# Side-chain substitutions in a minibinder against Salmolysin

A tryptophan, set in a loop between helices, is the most distinctive residue on the surface of the bacterial protein Salmolysin examined here. The starting design was a helical minibinder of 64 residues, and each mutant was made from, and compared with, the running best. All structures and changes in binding came from a computer model's assessment of each interface, and none was measured.

Target sequence: MLNEKFDRYSFILDQTAKKVKQFAQSSFAEQGFDVTVDQWSVLKTLYETDELSQKELARRCGKDQPTLTRIVDLLLKKGLAERVVSESDRRTLYLHLTPVGKQKVESLSPIVTQIRMKAWEQLTEEDFAHFTRILSKIYNNLNV

Starting binder: DLSKLSPEERRRLRRELYRAIAEAGSDAEYYRAQFRLFKLTGSFFNDEELRAHVAAYEARRAAQ

The predicted pose of the binder on its target:
Amino acid sequence: MLNEKFDRYSFILDQTAKKVKQFAQSSFAEQGFDVTVDQWSVLKTLYETDELSQKELARRCGKDQPTLTRIVDLLLKKGLAERVVSESDRRTLYLHLTPVGKQKVESLSPIVTQIRMKAWEQLTEEDFAHFTRILSKIYNNLNV
Amino acid sequence: DLSKLSPEERRRLRRELYRAIAEAGSDAEYYRAQFRLFKLTGSFFNDEELRAHVAAYEARRAAQ
């Protein structure tokens, strides 16, 4: 219940972000998806970029290397992704989606998009513009 | 209905919206294109390609 007074804007931001992620996780489970929200993020990134090193994939997904490695291993085991060793640098592992992985992303994408859009019900283009501007300004005001 | 687009149609529309963001002639056009892209992809801020097109628009507006 949102009858509690928020005493800091950072608390509202944190709780809202957590609720958005929790809703996505619950919705994936309700749909019977065999991938988690985090695994989906990796699949979609590979789909959009076609082929990436594991280092670059981790950077784009905002995940540390151990976390990404664990997710990639699960995707390999599921036959959704595969590793390719670079001919020019055998220390570089490149990743791409298998045909099954590509098909998985294409079939799930519209459903995942609708799940993501639930939080935006009854919000307008004008609300989006203000939201985008404000969050970007807050983000860019801070160095970490 | 965005849910009925083929994968090829979705990729084509996404590229068009990225271009619309970079080439927008006003803040209104810029945010409209971003909102359409958000509805198409469900992605927000974390898309590196989107950030590049956003940066292109911001650089062009700052030069005006």

## 1. Positions 38 and 46

With leucine in place of the binder's Phe38 and serine in place of Asn46, predicted binding was impaired. The second helix lost an aromatic ring and the following loop a side-chain amide. Neither the starting design nor the mutant could be placed reliably on the target, so contacts offered no explanation.

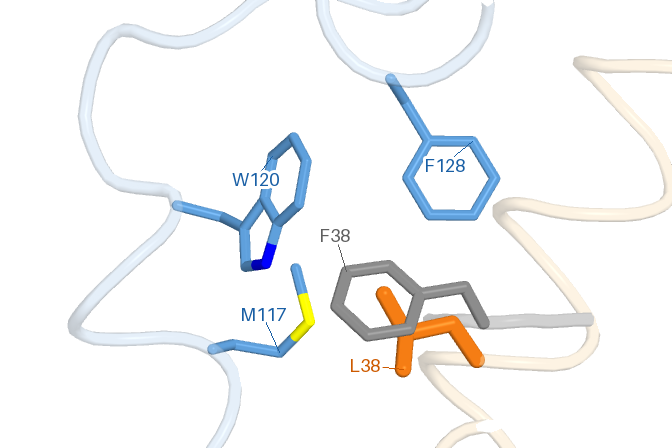
Leucine (orange) in place of the binder's Phe38 (gray), with target Met117, Trp120 and Phe128 (blue). These views use one predicted model apiece and draw its polar contacts as dashes; some don't hold up in repeat predictions, and the text doesn't count them.

## 2. Position 31

Consider leucine in place of the binder's Tyr31, which worsened predicted binding. Leucine kept this second-helix position hydrophobic but lacked the ring and hydroxyl. The pose remained too uncertain to say which mattered.

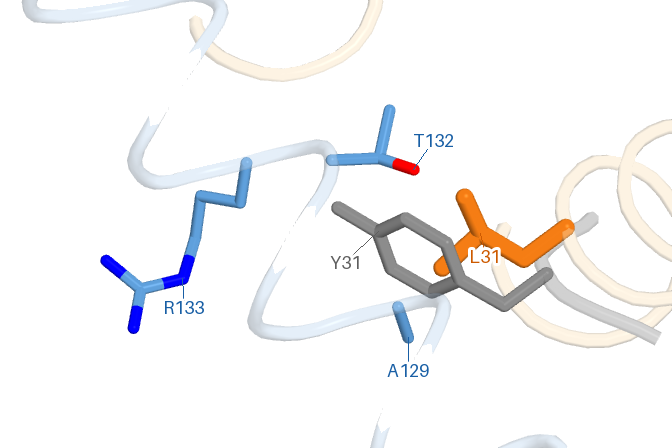
Leucine in place of Tyr31, with target Ala129, Thr132 and Arg133.

## 3. Positions 14, 34 and 44

For histidine in place of the binder's Arg14, valine in place of Gln34 and tyrosine in place of Phe44, the likely result was worse binding. These substitutions altered the first helix, the second helix and the loop together, and no dependable pose emerged to separate their effects.

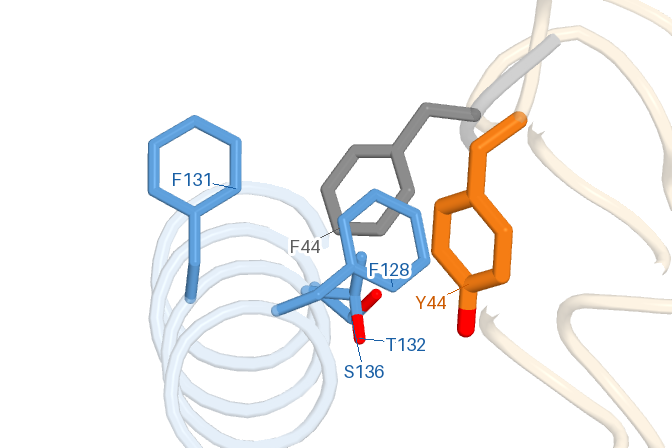
Tyrosine in place of Phe44, with target Phe128, Phe131, Thr132 and Ser136.

## 4. Positions 35 and 38

With glutamine in place of the binder's Phe35 and isoleucine in place of Phe38, modelled binding was impaired. Both rings disappeared from one face of the second helix. The pose was again unresolved, and the starting design remained the running best.

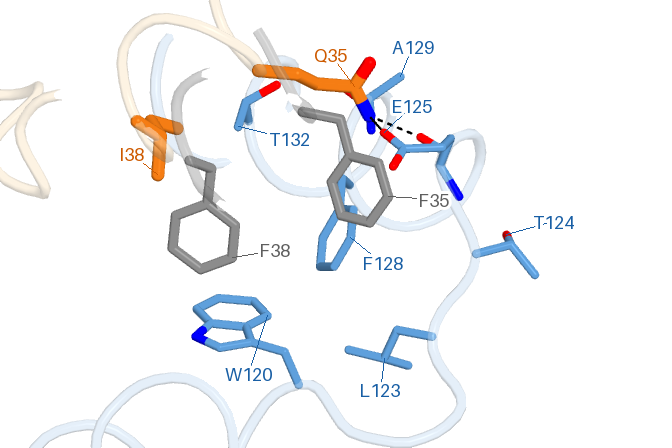
Glutamine in place of Phe35 and isoleucine in place of Phe38, with target Trp120, Leu123, Thr124, Glu125, Phe128, Ala129 and Thr132.

## 5. Position 11

Consider asparagine in place of the binder's Arg11, which improved predicted binding. The binder now took up a well-defined pose, with Asn11 in its first helix hydrogen-bonded to target Tyr47. A short, neutral amide may have suited this spot better than a long, charged side chain, although arginine's own contacts were unknown. This mutant became the running best.

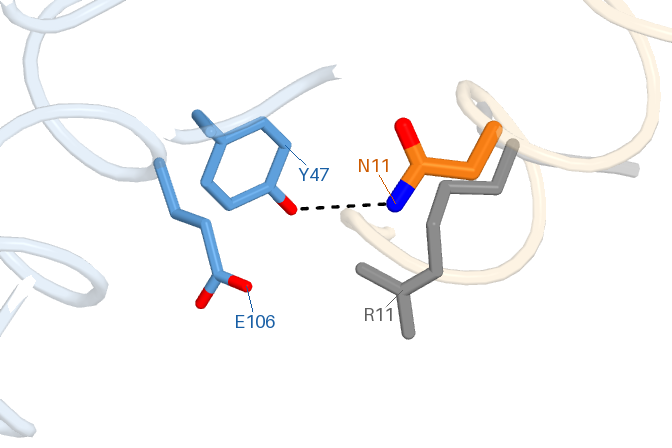
Asparagine in place of Arg11, with target Tyr47 and Glu106.

## 6. Position 10

For asparagine in place of the binder's Arg10, the expected result was much worse binding. Arg10 had rested against target Pro110, and without it the model could no longer settle on a pose. Arginine's long side chain can cover a proline ring, which asparagine was probably too short to reach. The same exchange thus had opposite effects at adjacent positions.

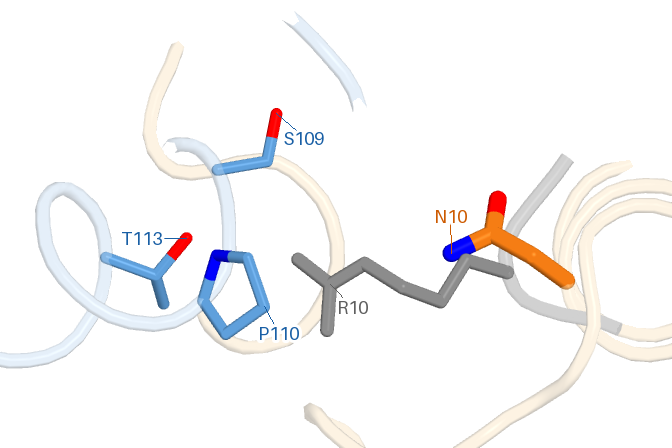
Asparagine in place of Arg10, with target Ser109, Pro110 and Thr113.

## 7. Position 35

With valine in place of the binder's Phe35, predicted binding was severely impaired. The phenyl ring had lain against target Glu125 and Phe128, whereas the mutant had no reliable placement. Valine is also hydrophobic, so the position seemed to need a large, flat surface as well. Valine's poor helix propensity may have added to the cost.

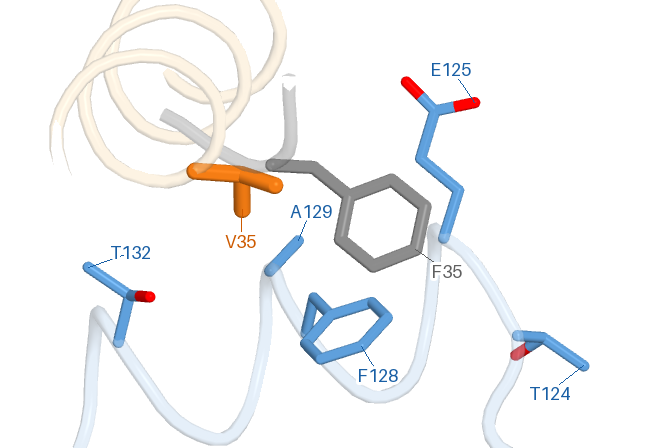
Valine in place of Phe35, with target Thr124, Glu125, Phe128, Ala129 and Thr132.

## 8. Positions 31 and 38

Consider phenylalanine in place of the binder's Tyr31 and methionine in place of Phe38, which greatly worsened predicted binding. Tyr31 had touched target Ala129, Thr132 and Arg133, while Phe38 had nestled against target Met117, Trp120 and Phe128. The defined pose was lost. A flexible methionine may have fitted that aromatic patch poorly, but the missing hydroxyl could also have been responsible.

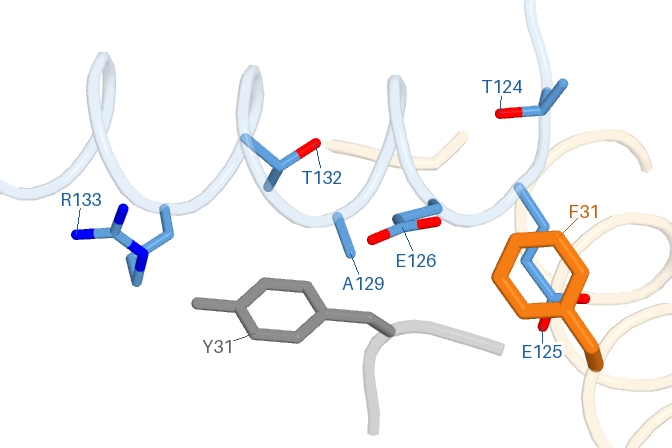
Phenylalanine in place of Tyr31, overlaid on the earlier pose, with target Thr124, Glu125, Glu126, Ala129, Thr132 and Arg133.

## 9. Positions 7 and 38

For lysine in place of the binder's Pro7 and glutamate in place of Phe38, the likely result was far worse binding. Pro7, in the first helix, had met target Glu106. Although lysine might have paired with that acid, no trustworthy pose survived. Burying a carboxylate against target Met117, Trp120 and Phe128 would be costly, making Glu38 a plausible but unproven cause.

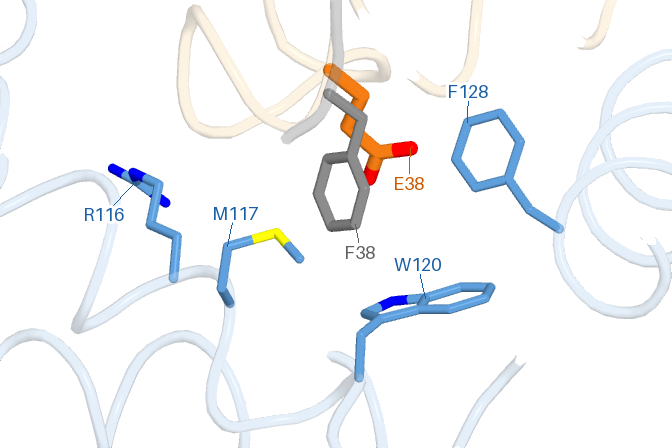
Glutamate in place of Phe38, overlaid on the earlier pose, with target Arg116, Met117, Trp120 and Phe128.

## 10. Position 22

With glycine in place of the binder's Ala22, predicted binding was essentially preserved. Neither residue at this first-helix position touched the target consistently, so the methyl group apparently contributed little to the interface. The running best kept its alanine.

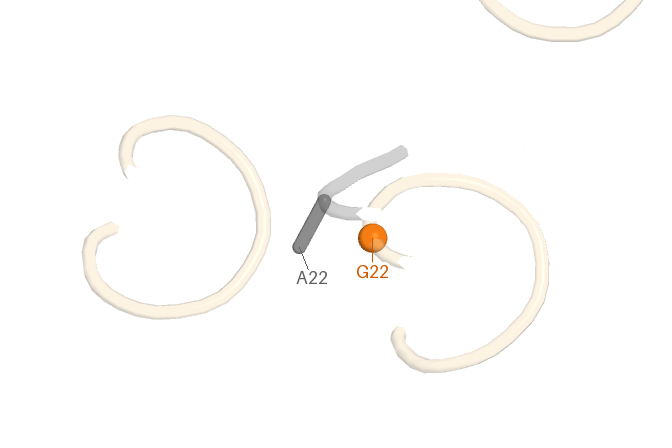
Glycine in place of Ala22, with no target residue near enough to be shown.

## 11. Positions 31, 41 and 47

Consider tryptophan in place of the binder's Tyr31, asparagine in place of Thr41 and glutamate in place of Asp47, which sharply worsened predicted binding. Thr41 had made a backbone hydrogen bond to target Thr113, and Asp47 had sat near the like-charged target Glu48. The mutant could not be positioned with confidence. Glutamate retained the negative charge, and tryptophan may have crowded target Ala129 and Thr132, but the effects were inseparable.

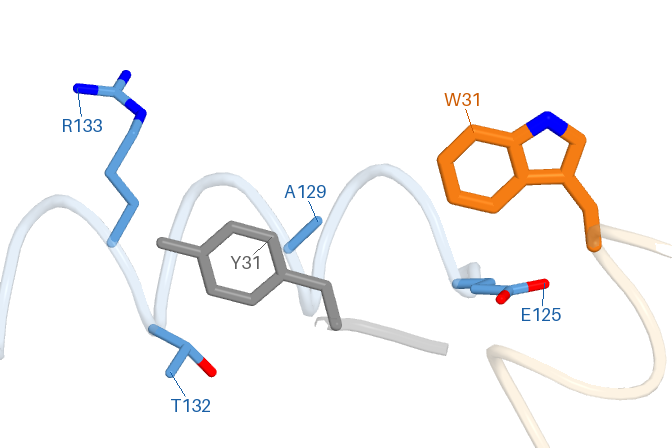
Tryptophan in place of Tyr31, overlaid on the earlier pose, with target Glu125, Ala129, Thr132 and Arg133.

## 12. Positions 35, 56 and 57

For tryptophan in place of the binder's Phe35, arginine in place of Ala56 and phenylalanine in place of Tyr57, the expected result was better binding. Trp35 kept the contacts with target Glu125 and Phe128 and extended to target Trp120 and Thr124. In the third helix, position 56 still had no regular partner, while position 57, previously free, just grazed target Arg133.

Elsewhere, the binder's Asp47 exchanged its proximity to target Glu48 for a salt bridge with target Arg59. The binder's Leu50 met target Tyr139, and its His53 hydrogen-bonded to target Ser136. The broader ring at position 35 was an attractive explanation, though it was never tested alone. All three substitutions entered the running best.

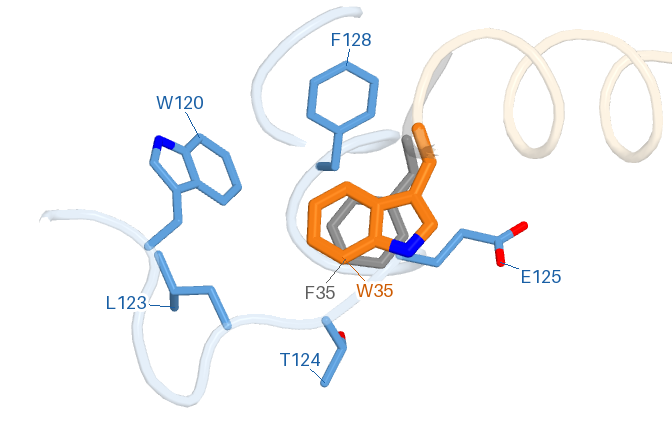
Tryptophan in place of Phe35, with target Trp120, Leu123, Thr124, Glu125 and Phe128.

## 13. Positions 50 and 61

With methionine in place of the binder's Leu50 and phenylalanine in place of Arg61, modelled binding was improved. Leucine had touched only target Tyr139, while the longer, unbranched methionine also reached target Leu135 and Ser136. Phe61 found no lasting partner, but it removed a positive charge that had been near target Lys137.

The binder's Phe44 gained contact with target Leu135 and its Val54 with target Ser136, although the Asp47 salt bridge was lost. Closer packing and reduced repulsion could both have helped. This mutant became the running best.

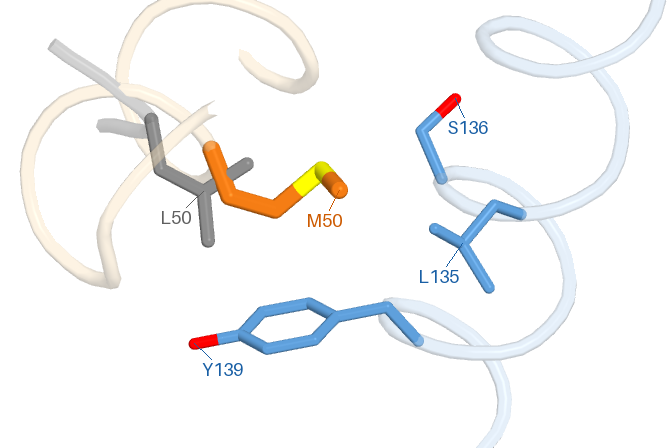
Methionine in place of Leu50, with target Leu135, Ser136 and Tyr139.

## 14. Positions 45, 48 and 50

Consider glycine in place of the binder's Phe45, aspartate in place of Glu48 and isoleucine in place of Met50, which greatly worsened predicted binding. Phe45 had covered target Thr132, Glu48 had formed a salt bridge with target Arg59, and Met50 had spanned target Leu135, Ser136 and Tyr139. No convincing pose remained. Every replacement had less reach than its predecessor, so any of these contacts could have failed.

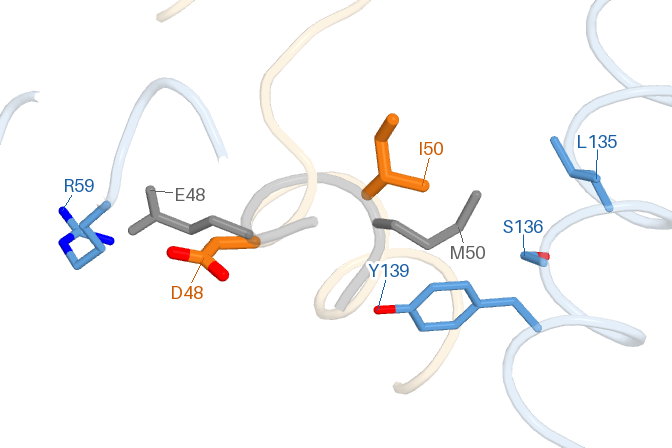
Isoleucine in place of Met50 and aspartate in place of Glu48, overlaid on the earlier pose, with target Arg59, Leu135, Ser136 and Tyr139.

## 15. Position 61

For arginine in place of the binder's Phe61, the likely result was worse binding. The restored positive charge again lay near target Lys137, and the binder's Met50 lost touch with target Leu135. This reversal isolated one substitution from mutant 13 and showed that the model preferred Phe61 to arginine. Since the ring made no persistent contact, its advantage was probably the absence of charge.

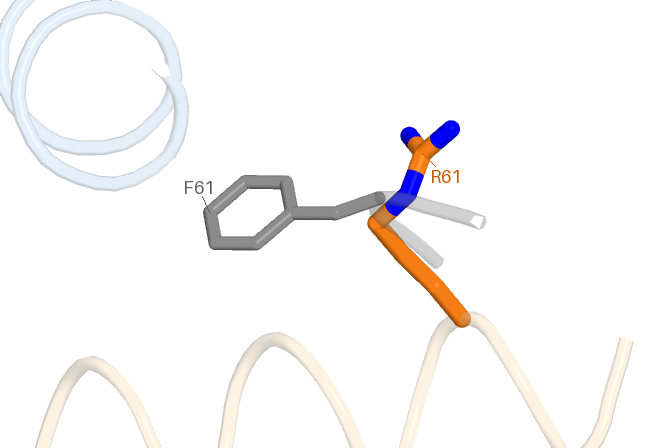
Arginine in place of Phe61, with the earlier binder overlaid on the new pose and no target residue near enough to be shown.

## 16. Positions 45, 50 and 61

With glycine in place of the binder's Phe45, isoleucine in place of Met50 and arginine in place of Phe61, predicted binding was impaired. None of the new residues engaged the target steadily. The binder's Tyr31 and His53 also lost their packing against target Thr132, and its Phe44 left target Leu135.

The binder appeared to have shifted: its Glu49 touched target Arg60, its Arg56 approached that same positive residue, and its own Arg60 paired with target Asp50. The new salt bridge evidently did not compensate. Unlike mutant 14, this one retained Glu48 and suffered less, hinting that the glutamate mattered, although the two also differed at position 61.

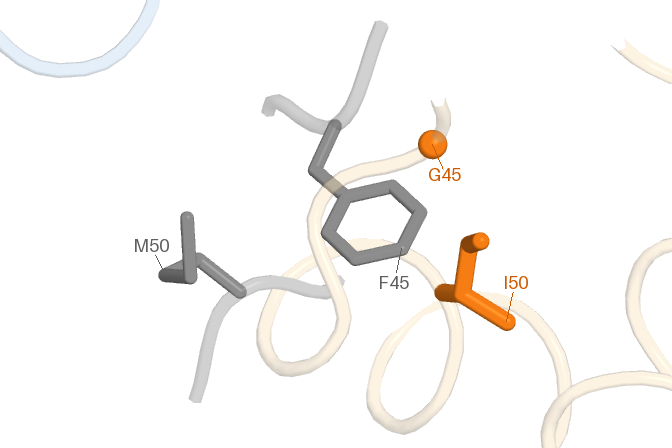
Isoleucine in place of Met50 and glycine in place of Phe45, with the earlier binder overlaid on the new pose and no target residue near enough to be shown.

## 17. Positions 10, 31 and 48

Consider methionine in place of the binder's Arg10, phenylalanine in place of Tyr31 and alanine in place of Glu48, which severely worsened predicted binding. Met10 did not maintain the contact with target Pro110, so a long side chain was apparently no guarantee of it. Phe31 kept target Ala129 but lost Thr132, and Ala48 could not form the salt bridge to target Arg59.

The backbone hydrogen bond between the binder's Leu40 and target Thr113 also disappeared, as did the contact of Met50 with target Leu135. The losses were too widespread to assign to one substitution.

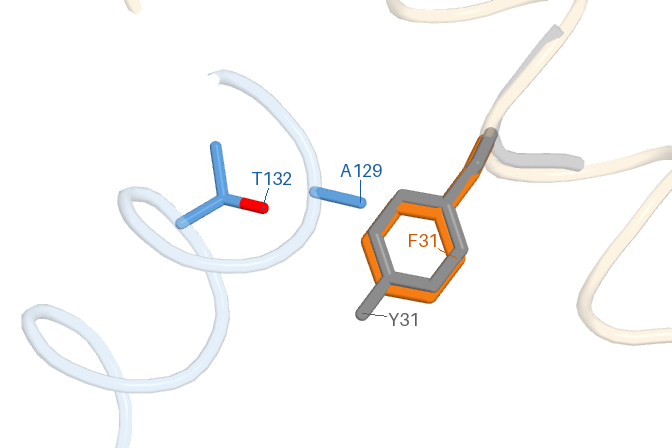
Phenylalanine in place of Tyr31, with target Ala129 and Thr132.

## 18. Positions 31, 35 and 61

For arginine in place of the binder's Tyr31, asparagine in place of Trp35 and arginine in place of Phe61, the expected result was far worse binding. The rings that had covered target Ala129 and Thr132 and the patch around target Trp120 were gone, and the pose became indeterminate. Arg61 alone had cost less, suggesting that polar replacements for those rings added substantially to the damage.

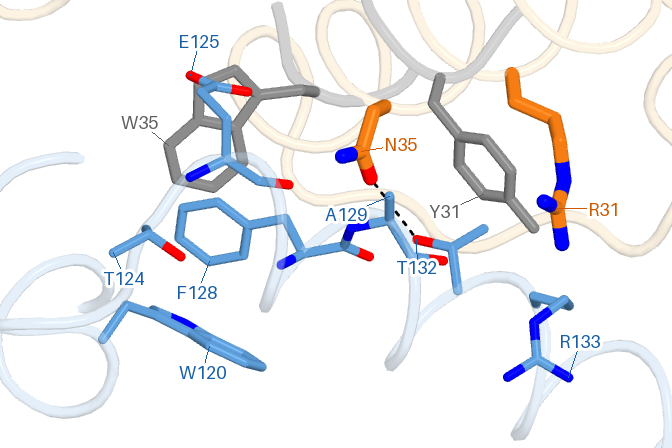
Asparagine in place of Trp35 and arginine in place of Tyr31, with target Trp120, Thr124, Glu125, Phe128, Ala129, Thr132 and Arg133.

## The resulting design

Mutant 13 was the best overall, with a confidently modelled interface and far better predicted binding than the starting design. It carried Asn11, Trp35, Met50, Arg56, Phe57 and Phe61.

Final binder: DLSKLSPEERNRLRRELYRAIAEAGSDAEYYRAQWRLFKLTGSFFNDEEMRAHVARFEARFAAQ

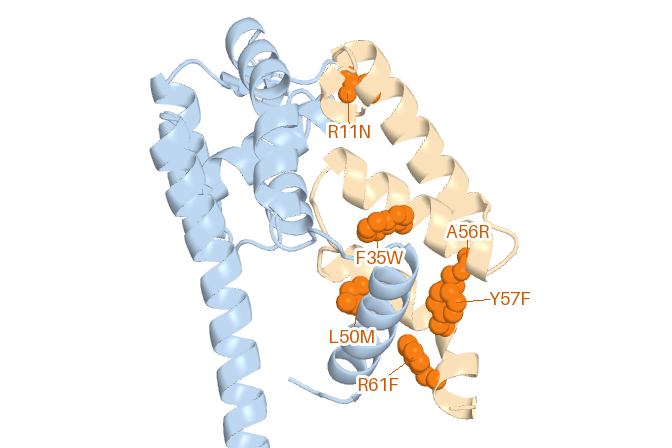
The final complex, with the target in pale blue, the binder in pale orange and side chains that differ from the start as orange spheres.

## What the target wanted from a binder

The predictions favored large aromatic side chains against the surface formed by target Met117, Trp120 and Phe128: tryptophan at binder position 35 and phenylalanine at 38. The binder's Tyr31, Phe44 and Phe45 continued this packing around target Thr132, and Met50 extended it to target Leu135 and Tyr139. Every mutant that replaced one of these final residues fared worse, though usually with other substitutions present.

Around this core, the preferred design had a short amide at binder position 11 for target Tyr47, arginine at 10 against target Pro110, and glutamate at 48 for target Arg59. The binder's Arg32 paired with target Glu125, its His53 hydrogen-bonded to target Ser136, and its Leu40 and Thr41 made backbone hydrogen bonds with target Thr113, although none was tested individually.

The predictions argued against shrinking the aromatic side chains or making them polar, shortening Arg10, and placing a positive charge at binder position 61, near target Lys137.